Engineer: The target is a cupin domain-containing protein from Shewanella: MFRWFGYLPEGQWYDQTQHEWVMLLKGEVTLEFEQGDSVTLTPGDYLTIVPHQKHRVASTSKSSETLWLAVFYD

The starting antibody Fv, numbered sequentially along each chain, is: VH: EVQLVESGGGLIQPGGSLRLSCVVSGFTISNYSTSWIRQAPGKGLEWVSVIQIQGIIKYADSVKGRFTISRDSSQNTLYLQMNSLRAEDTAVYYCARMSSDSPAWGQGTLVTVSS VL: DIQMTQSPSPLSASVGDRVTITCQASQDIENYLNWYQQKPGKAPKLLIHDADTLQAGVPSRFSGSGSGTDFTFTISSLQPEDIATYYCQQSIRHPWTFGGGTKVEIK

This is the structural model for those sequences.
Amino acid sequence: MFRWFGYLPEGQWYDQTQHEWVMLLKGEVTLEFEQGDSVTLTPGDYLTIVPHQKHRVASTSKSSETLWLAVFYD
Amino acid sequence: EVQLVESGGGLIQPGGSLRLSCVVSGFTISNYSTSWIRQAPGKGLEWVSVIQIQGIIKYADSVKGRFTISRDSSQNTLYLQMNSLRAEDTAVYYCARMSSDSPAWGQGTLVTVSS
Amino acid sequence: DIQMTQSPSPLSASVGDRVTITCQASQDIENYLNWYQQKPGKAPKLLIHDADTLQAGVPSRFSGSGSGTDFTFTISSLQPEDIATYYCQQSIRHPWTFGGGTKVEIK
């Protein structure tokens, strides 16, 4: 499954109910987590976001589109 | 109490290799991004590398292909393998957790690359 | 890479003076800007994160402001213990980059 997401202003968080495995395919993104460190992804990087792990996009590449592959599971 | 303690610095000739270690306590190393930052004598700070959560690694261009960051979660230890060392790699090397809510830095280990 | 240009360097001031250090980023870094203090022979210490938020235990005479590309660090009344080199650092994108540093000295 492909999913695009932008970033939210500081203090606005995504909070989803499923596990999400996500890989960056194009662009660059920095994710912020409500608890824990930020992480910067470039193409080929991947991570898992567990249910209710609040996160937001802090930044994306300004010169290219951002493309994600996301897999959601229970 | 959070602590980071670097070791493995020393004098090495150009082209040589060293492995730096950073033993951490007070947190689980895999739950935080942990970086190597270096400072040449009398100079400013330069970020070298980070291993982020879930093992996502980044390097400064000046060290790509020569340095390898890694960690051992069972020993709560960060490593920097430095190969093909050059005179410009001479610096105090710090390991650091640079998260804004809980920053912590070690006191550094000196690496000198000289003939 | 995002370049950080810091001024002045060096800086001399008297005890009680207001000290201002500026930092300019080559690209928009929003508010992802940190200020560090480093005393000789010591590791850097984070004073301010996210441009204007003081770390716990940092005296209120320290402050930061700015967003985008232009940032300011201020010591409202310089104290003898504030002799150090100060660095800005952007945290929006790897490679994380530091300013060249501002060495603050007492006249």

All structures and binding outcomes here are computed predictions, not measurements.

Do VL Tyr32Trp and VL His94Val together make the complex less stable?

Analyst: No, predicted stability rises, so this mutant becomes the baseline. In CDR-L1, tyrosine only grazed the target's Glu32 and Ala58; the broader tryptophan rests against both, plus Thr30 and Ser38. In CDR-L3, valine settles against target Thr40, which histidine hardly reached. Either substitution could be responsible.

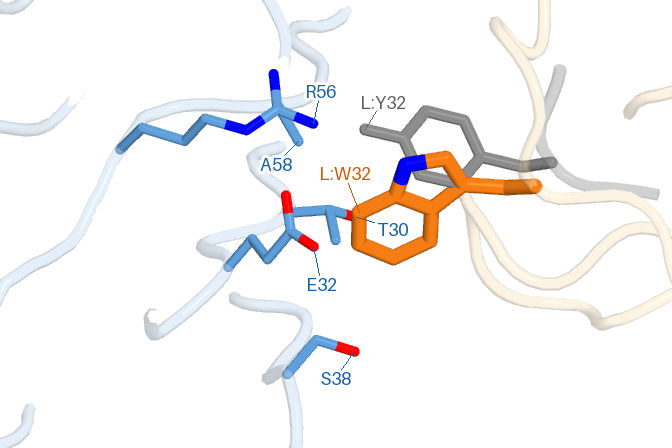
VL Tyr32Trp near target Thr30, Glu32, Ser38, Arg56 and Ala58, with the old side chain gray, the new orange and the target blue. Each close-up shows one of several predicted models, with close polar atoms joined by dashes; the description keeps to bonds found in a majority of the models.

Engineer: Is VH Ile56Thr an improvement?

Analyst: No, it's a large predicted step backward, with no reliable placement on the target. This CDR-H2 isoleucine lies against target Val39, Leu41 and Asp45. Smaller, polar threonine probably covers that mostly hydrophobic patch poorly.

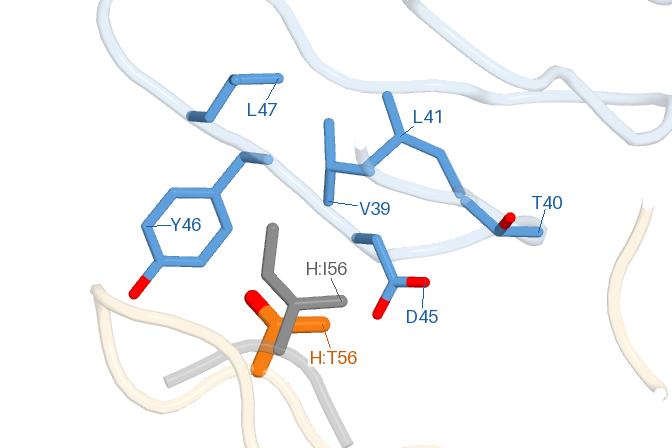
VH Ile56Thr, overlaid on the earlier pose, near target Val39, Leu41 and Asp45.

Engineer: Does VH Ser33His retain, exceed or fall short of baseline binding?

Analyst: It falls far short in the prediction. The CDR-H1 serine's backbone hydrogen-bonds to target Asp37. Histidine instead leans on Asp37 and bonds to Ser38's backbone, while VH Ile53 loses target Val39 and VH Gln54 loses Leu47 and Thr48. The ring may push CDR-H2 out of position.

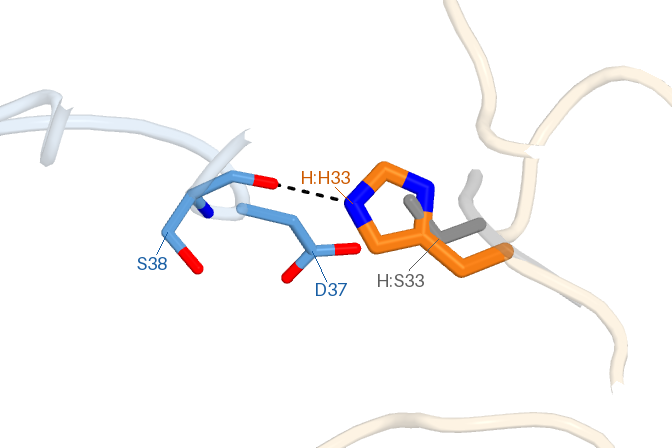
VH Ser33His beside target Asp37 and Ser38.

Engineer: Do VH Gln52Thr and VL Arg93Tyr make a weaker or stronger partner?

Analyst: Much weaker, the model suggests, and the binding geometry becomes uncertain. The glutamine contacts target Val39 and hydrogen-bonds to Thr40's backbone; the arginine contacts target Glu28 and bonds to Ser59. Threonine may be too short, but the two effects can't be separated.

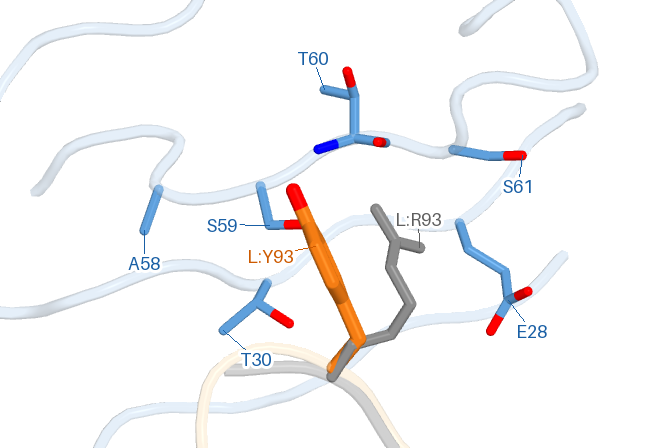
VL Arg93Tyr, overlaid on the earlier pose, near target Glu28 and Ser59.

Engineer: VH Lys58Arg with VL Val94Pro: good idea or bad?

Analyst: Bad, as predicted affinity drops. Arginine keeps lysine's hydrogen bond to target Thr42 and salt bridge with Asp45, and proline sits on Thr40 as valine did. The contacts don't explain the decline.

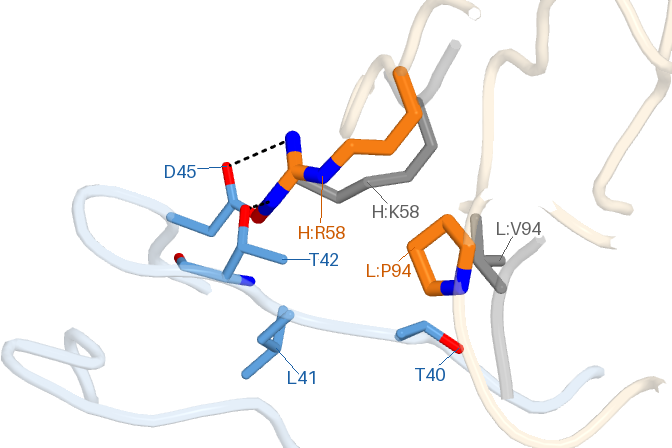
VH Lys58Arg and VL Val94Pro near target Thr40, Thr42 and Asp45.

Engineer: Do VH Ser33Asp and VL Arg93Asn destabilize the association?

Analyst: Yes, sharply in the model, which finds no dependable pose. Aspartate would put negative charge beside target Asp37, serine's backbone partner, and asparagine might not replace arginine's contacts with Glu28 and Ser59. Repulsion is plausible, but neither substitution is isolated.

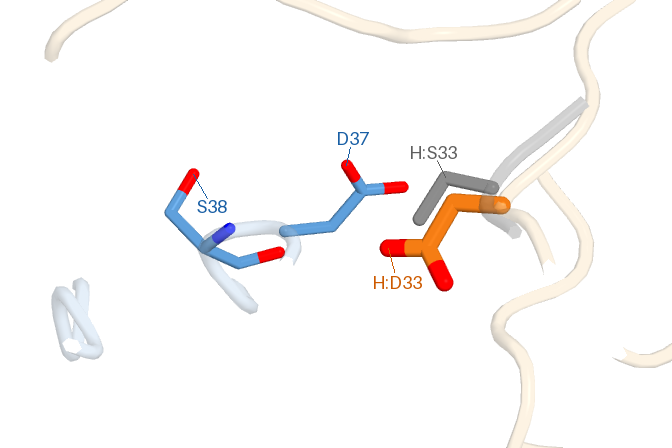
VH Ser33Asp, overlaid on the earlier pose, beside target Asp37 and Ser38.

Engineer: Does VL Ile92Gln improve on the baseline?

Analyst: No, it's predicted to be on par, so isoleucine stays. Glutamine loosens the contact with target Ser59 and loses the backbone hydrogen bond to Thr30. Gains elsewhere, including a salt bridge from VL Glu30 to target Lys62, may compensate.

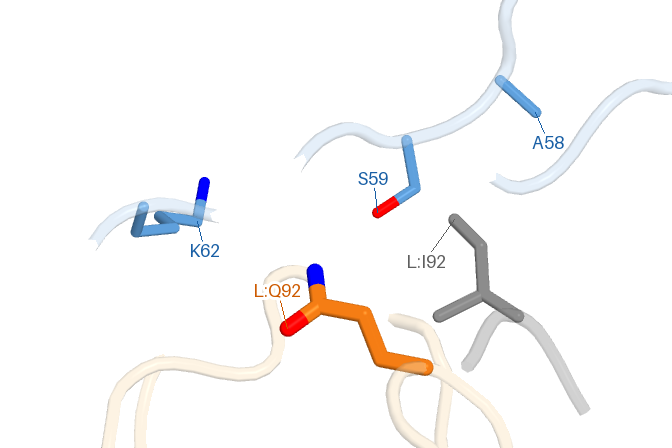
VL Ile92Gln near target Ala58, Ser59 and Lys62.

Engineer: How does VL Trp32Phe compare?

Analyst: It retains about the same computed binding, and the baseline stands. Phenylalanine trades tryptophan's spread over target Thr30, Glu32, Ser38 and Ala58 for Ser59, while VL Val94 gains a backbone bond to target Glu28. A smaller aromatic ring seems adequate.

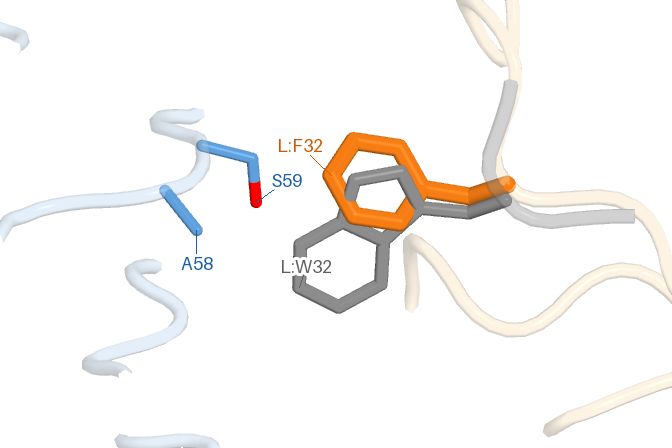
VL Trp32Phe near target Ala58 and Ser59, with the old binder overlaid on the new pose.

Engineer: Is the mutant with VL Asn31Phe and VL Val94Gly weaker or stronger?

Analyst: Weaker, by prediction. Phenylalanine cannot make asparagine's hydrogen bond to target Glu10 and finds no lasting partner. Glycine gives up valine's packing on Thr40, although VL Trp96 now touches it. VH Ser99 also loses its bond to target Asp37. Any of these losses might matter.

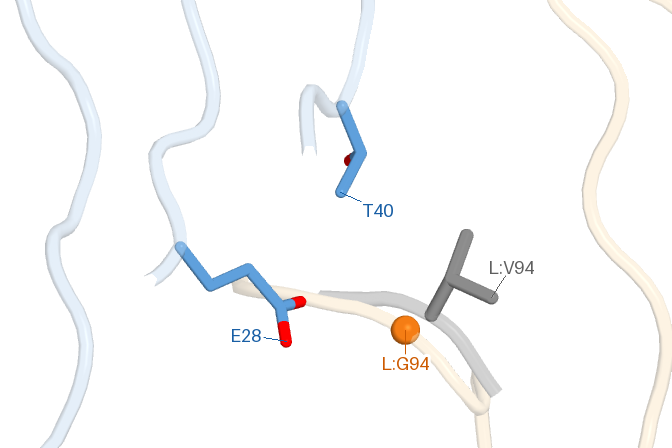
VL Val94Gly near target Glu28 and Thr40.

Engineer: Is VL Arg93Val a good idea?

Analyst: Neither good nor bad: predicted binding holds steady, and the baseline stays. Valine still touches target Glu28 but loses the hydrogen bond to Ser59. Meanwhile, VL Glu30 pairs with target Lys62, and VL Val94's backbone bonds to Glu28. Arginine's charge appears dispensable.

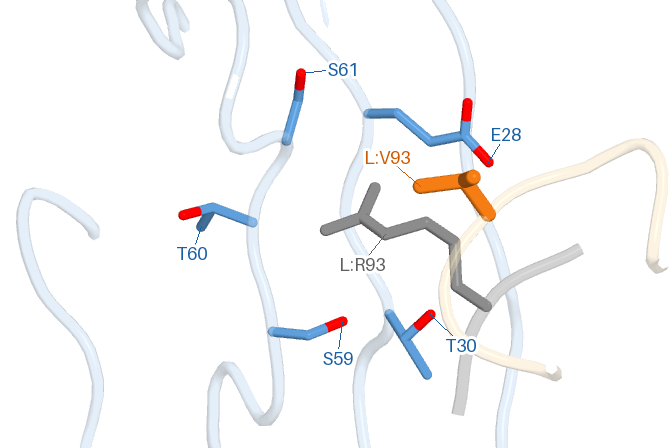
VL Arg93Val near target Glu28, Thr30 and Ser59.

Engineer: Is the complex less stable with VH Ile56Ala and VL Asn31Tyr?

Analyst: Yes, far less in the prediction, with no trustworthy pose. Alanine would leave target Val39 and Leu41 poorly covered, and tyrosine may forfeit asparagine's bond to Glu10. This echoes VH Ile56Thr, though both substitutions could contribute.

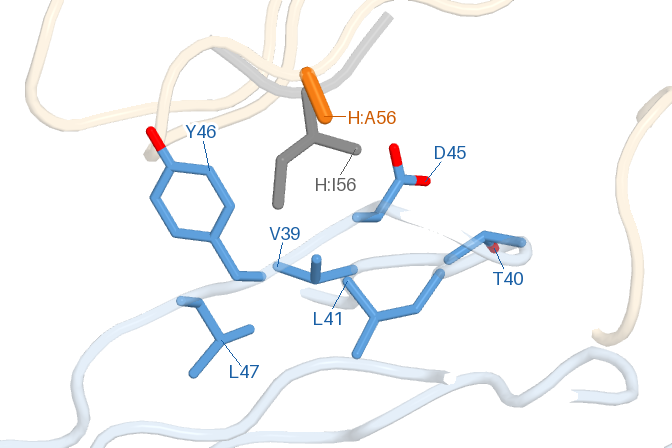
VH Ile56Ala near target Val39, Leu41 and Asp45.

Engineer: Is VL Arg93Ser an improvement?

Analyst: Yes, a predicted improvement, and it becomes the baseline. Serine replaces arginine's packing on target Glu28 and bond to Ser59 with a hydrogen bond to Glu28. The VL Glu30 salt bridge and VL Val94 backbone bond appear too. Valine at 93 allowed both without a net gain, so serine's hydroxyl probably makes the difference.

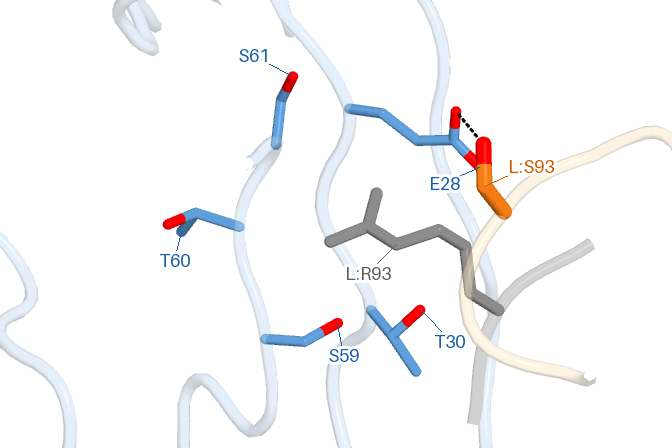
VL Arg93Ser near target Glu28, Thr30 and Ser59.

Engineer: Does VH Ser33Arg match, exceed or fall short of that?

Analyst: It exceeds it in the model and is carried forward. Arginine keeps the backbone bond to target Asp37, lies along Ser38 and hydrogen-bonds to Thr40, although VH Ser99 loses its bond to Asp37. Unlike histidine's ring, a long, flexible side chain can apparently follow this surface without displacing CDR-H2.

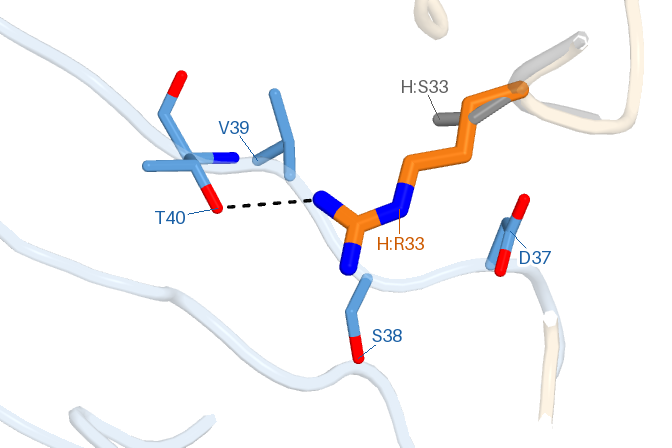
VH Ser33Arg beside target Asp37, Ser38, Val39 and Thr40.

Engineer: Does VH Gln52Met give a weaker or stronger partner?

Analyst: A much weaker one is predicted, without a convincing placement. Glutamine rests on target Val39 and Thr40 and hydrogen-bonds to Thr40's backbone. Methionine is similar in size but lacks the amide, suggesting that this bond is important.

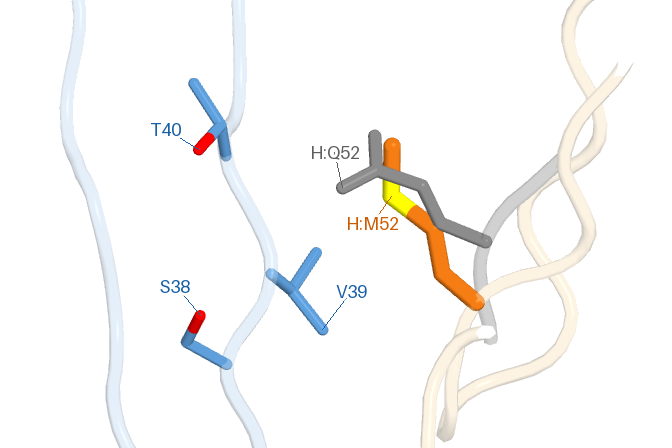
VH Gln52Met near target Ser38, Val39 and Thr40.

Engineer: Are VH Gln54Pro and VL Trp32Leu good or bad for binding?

Analyst: Bad; modelled binding drops. Proline still touches target Leu47 but loses glutamine's bond to Thr48's backbone, and neighboring VH Ile53 and Ile56 shed hydrophobic contacts. Leucine only brushes target Ser59, whereas tryptophan covers Thr30, Ala58 and Ser59 in this baseline. Both sites lose contact, so the cause remains open.

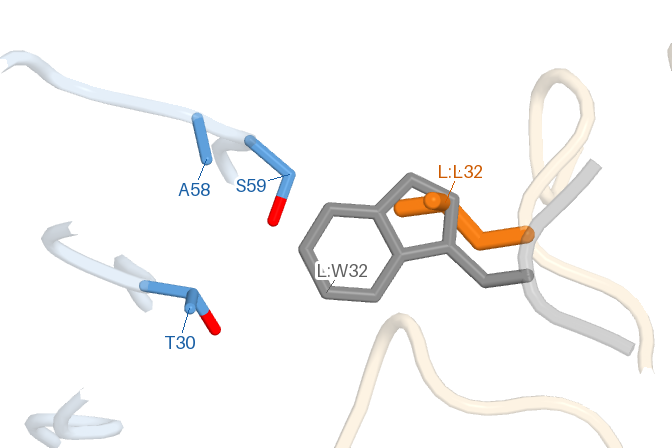
VL Trp32Leu near target Thr30, Ala58 and Ser59.

Engineer: Does VH Arg33Ala make the association less stable?

Analyst: Yes, predicted stability falls. The backbone bond to target Asp37 survives, but the contacts with Ser38 and Thr40 disappear, supporting the idea that arginine's reach provides its advantage.

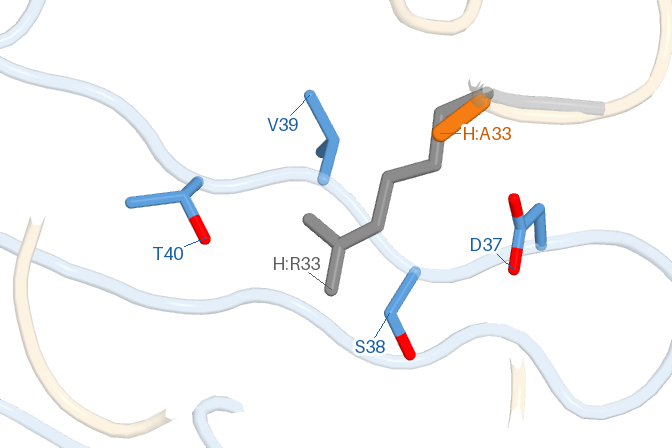
VH Arg33Ala beside target Asp37, Ser38, Val39 and Thr40.

Engineer: Do VH Lys58Leu and VL Trp96Met improve on the baseline?

Analyst: No, they're a large predicted setback, leaving the pose unresolved. Leucine can supply neither lysine's hydrogen bond to target Thr42 nor its salt bridge with Asp45. The tryptophan only skims Thr40 but might support the antibody's loops, so lysine's loss isn't necessarily the whole explanation.

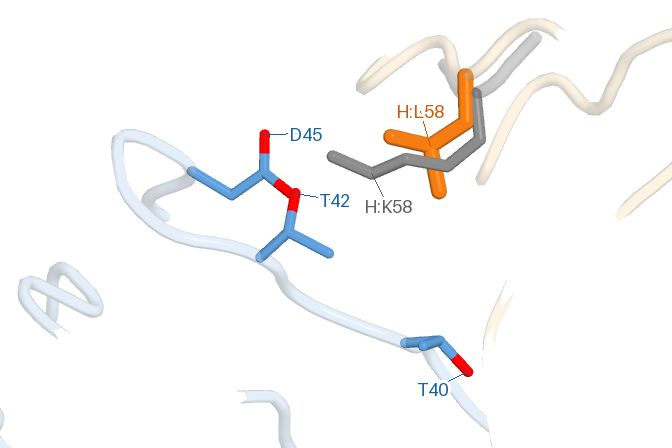
VH Lys58Leu, overlaid on the earlier pose, near target Thr40, Thr42 and Asp45.

Engineer: Which design comes out best overall?

Analyst: The one carrying VH Ser33Arg with VL Tyr32Trp, Arg93Ser and His94Val. It is predicted to bind far better than the start, with a confidently modelled interface: VH: EVQLVESGGGLIQPGGSLRLSCVVSGFTISNYRTSWIRQAPGKGLEWVSVIQIQGIIKYADSVKGRFTISRDSSQNTLYLQMNSLRAEDTAVYYCARMSSDSPAWGQGTLVTVSS VL: DIQMTQSPSPLSASVGDRVTITCQASQDIENWLNWYQQKPGKAPKLLIHDADTLQAGVPSRFSGSGSGTDFTFTISSLQPEDIATYYCQQSISVPWTFGGGTKVEIK

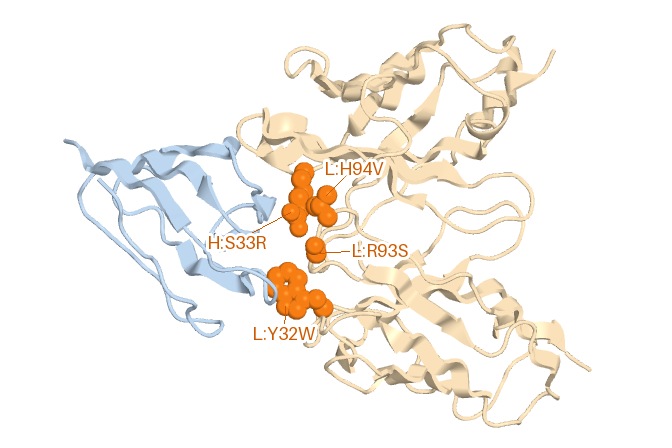
The final complex, with the target pale blue, the binder pale orange and side chains that differ from the start as orange spheres.

Engineer: What does this target want from a binder?

Analyst: The predictions favor a firm hold on its surface from Asp37 to Thr48. That means a hydrophobic isoleucine at VH 56 over target Val39 and Leu41, a glutamine amide at VH 52 for Thr40's backbone, and a long arginine at VH 33 reaching Ser38 and Thr40. VH Ile53, Gln54 and Lys58 also look worth keeping, for target Phe33, Thr48 and Asp45 respectively, though none is varied alone.

On VL, they favor an aromatic at 32 near target Ala58 and Ser59, a small hydrogen-bond donor at 93 for Glu28, and probably valine at 94 against Thr40. VL 92 tolerates glutamine. They disfavor a smaller or polar residue at VH 56, losing the amide at VH 52, and histidine, alanine or possibly an acidic side chain at VH 33.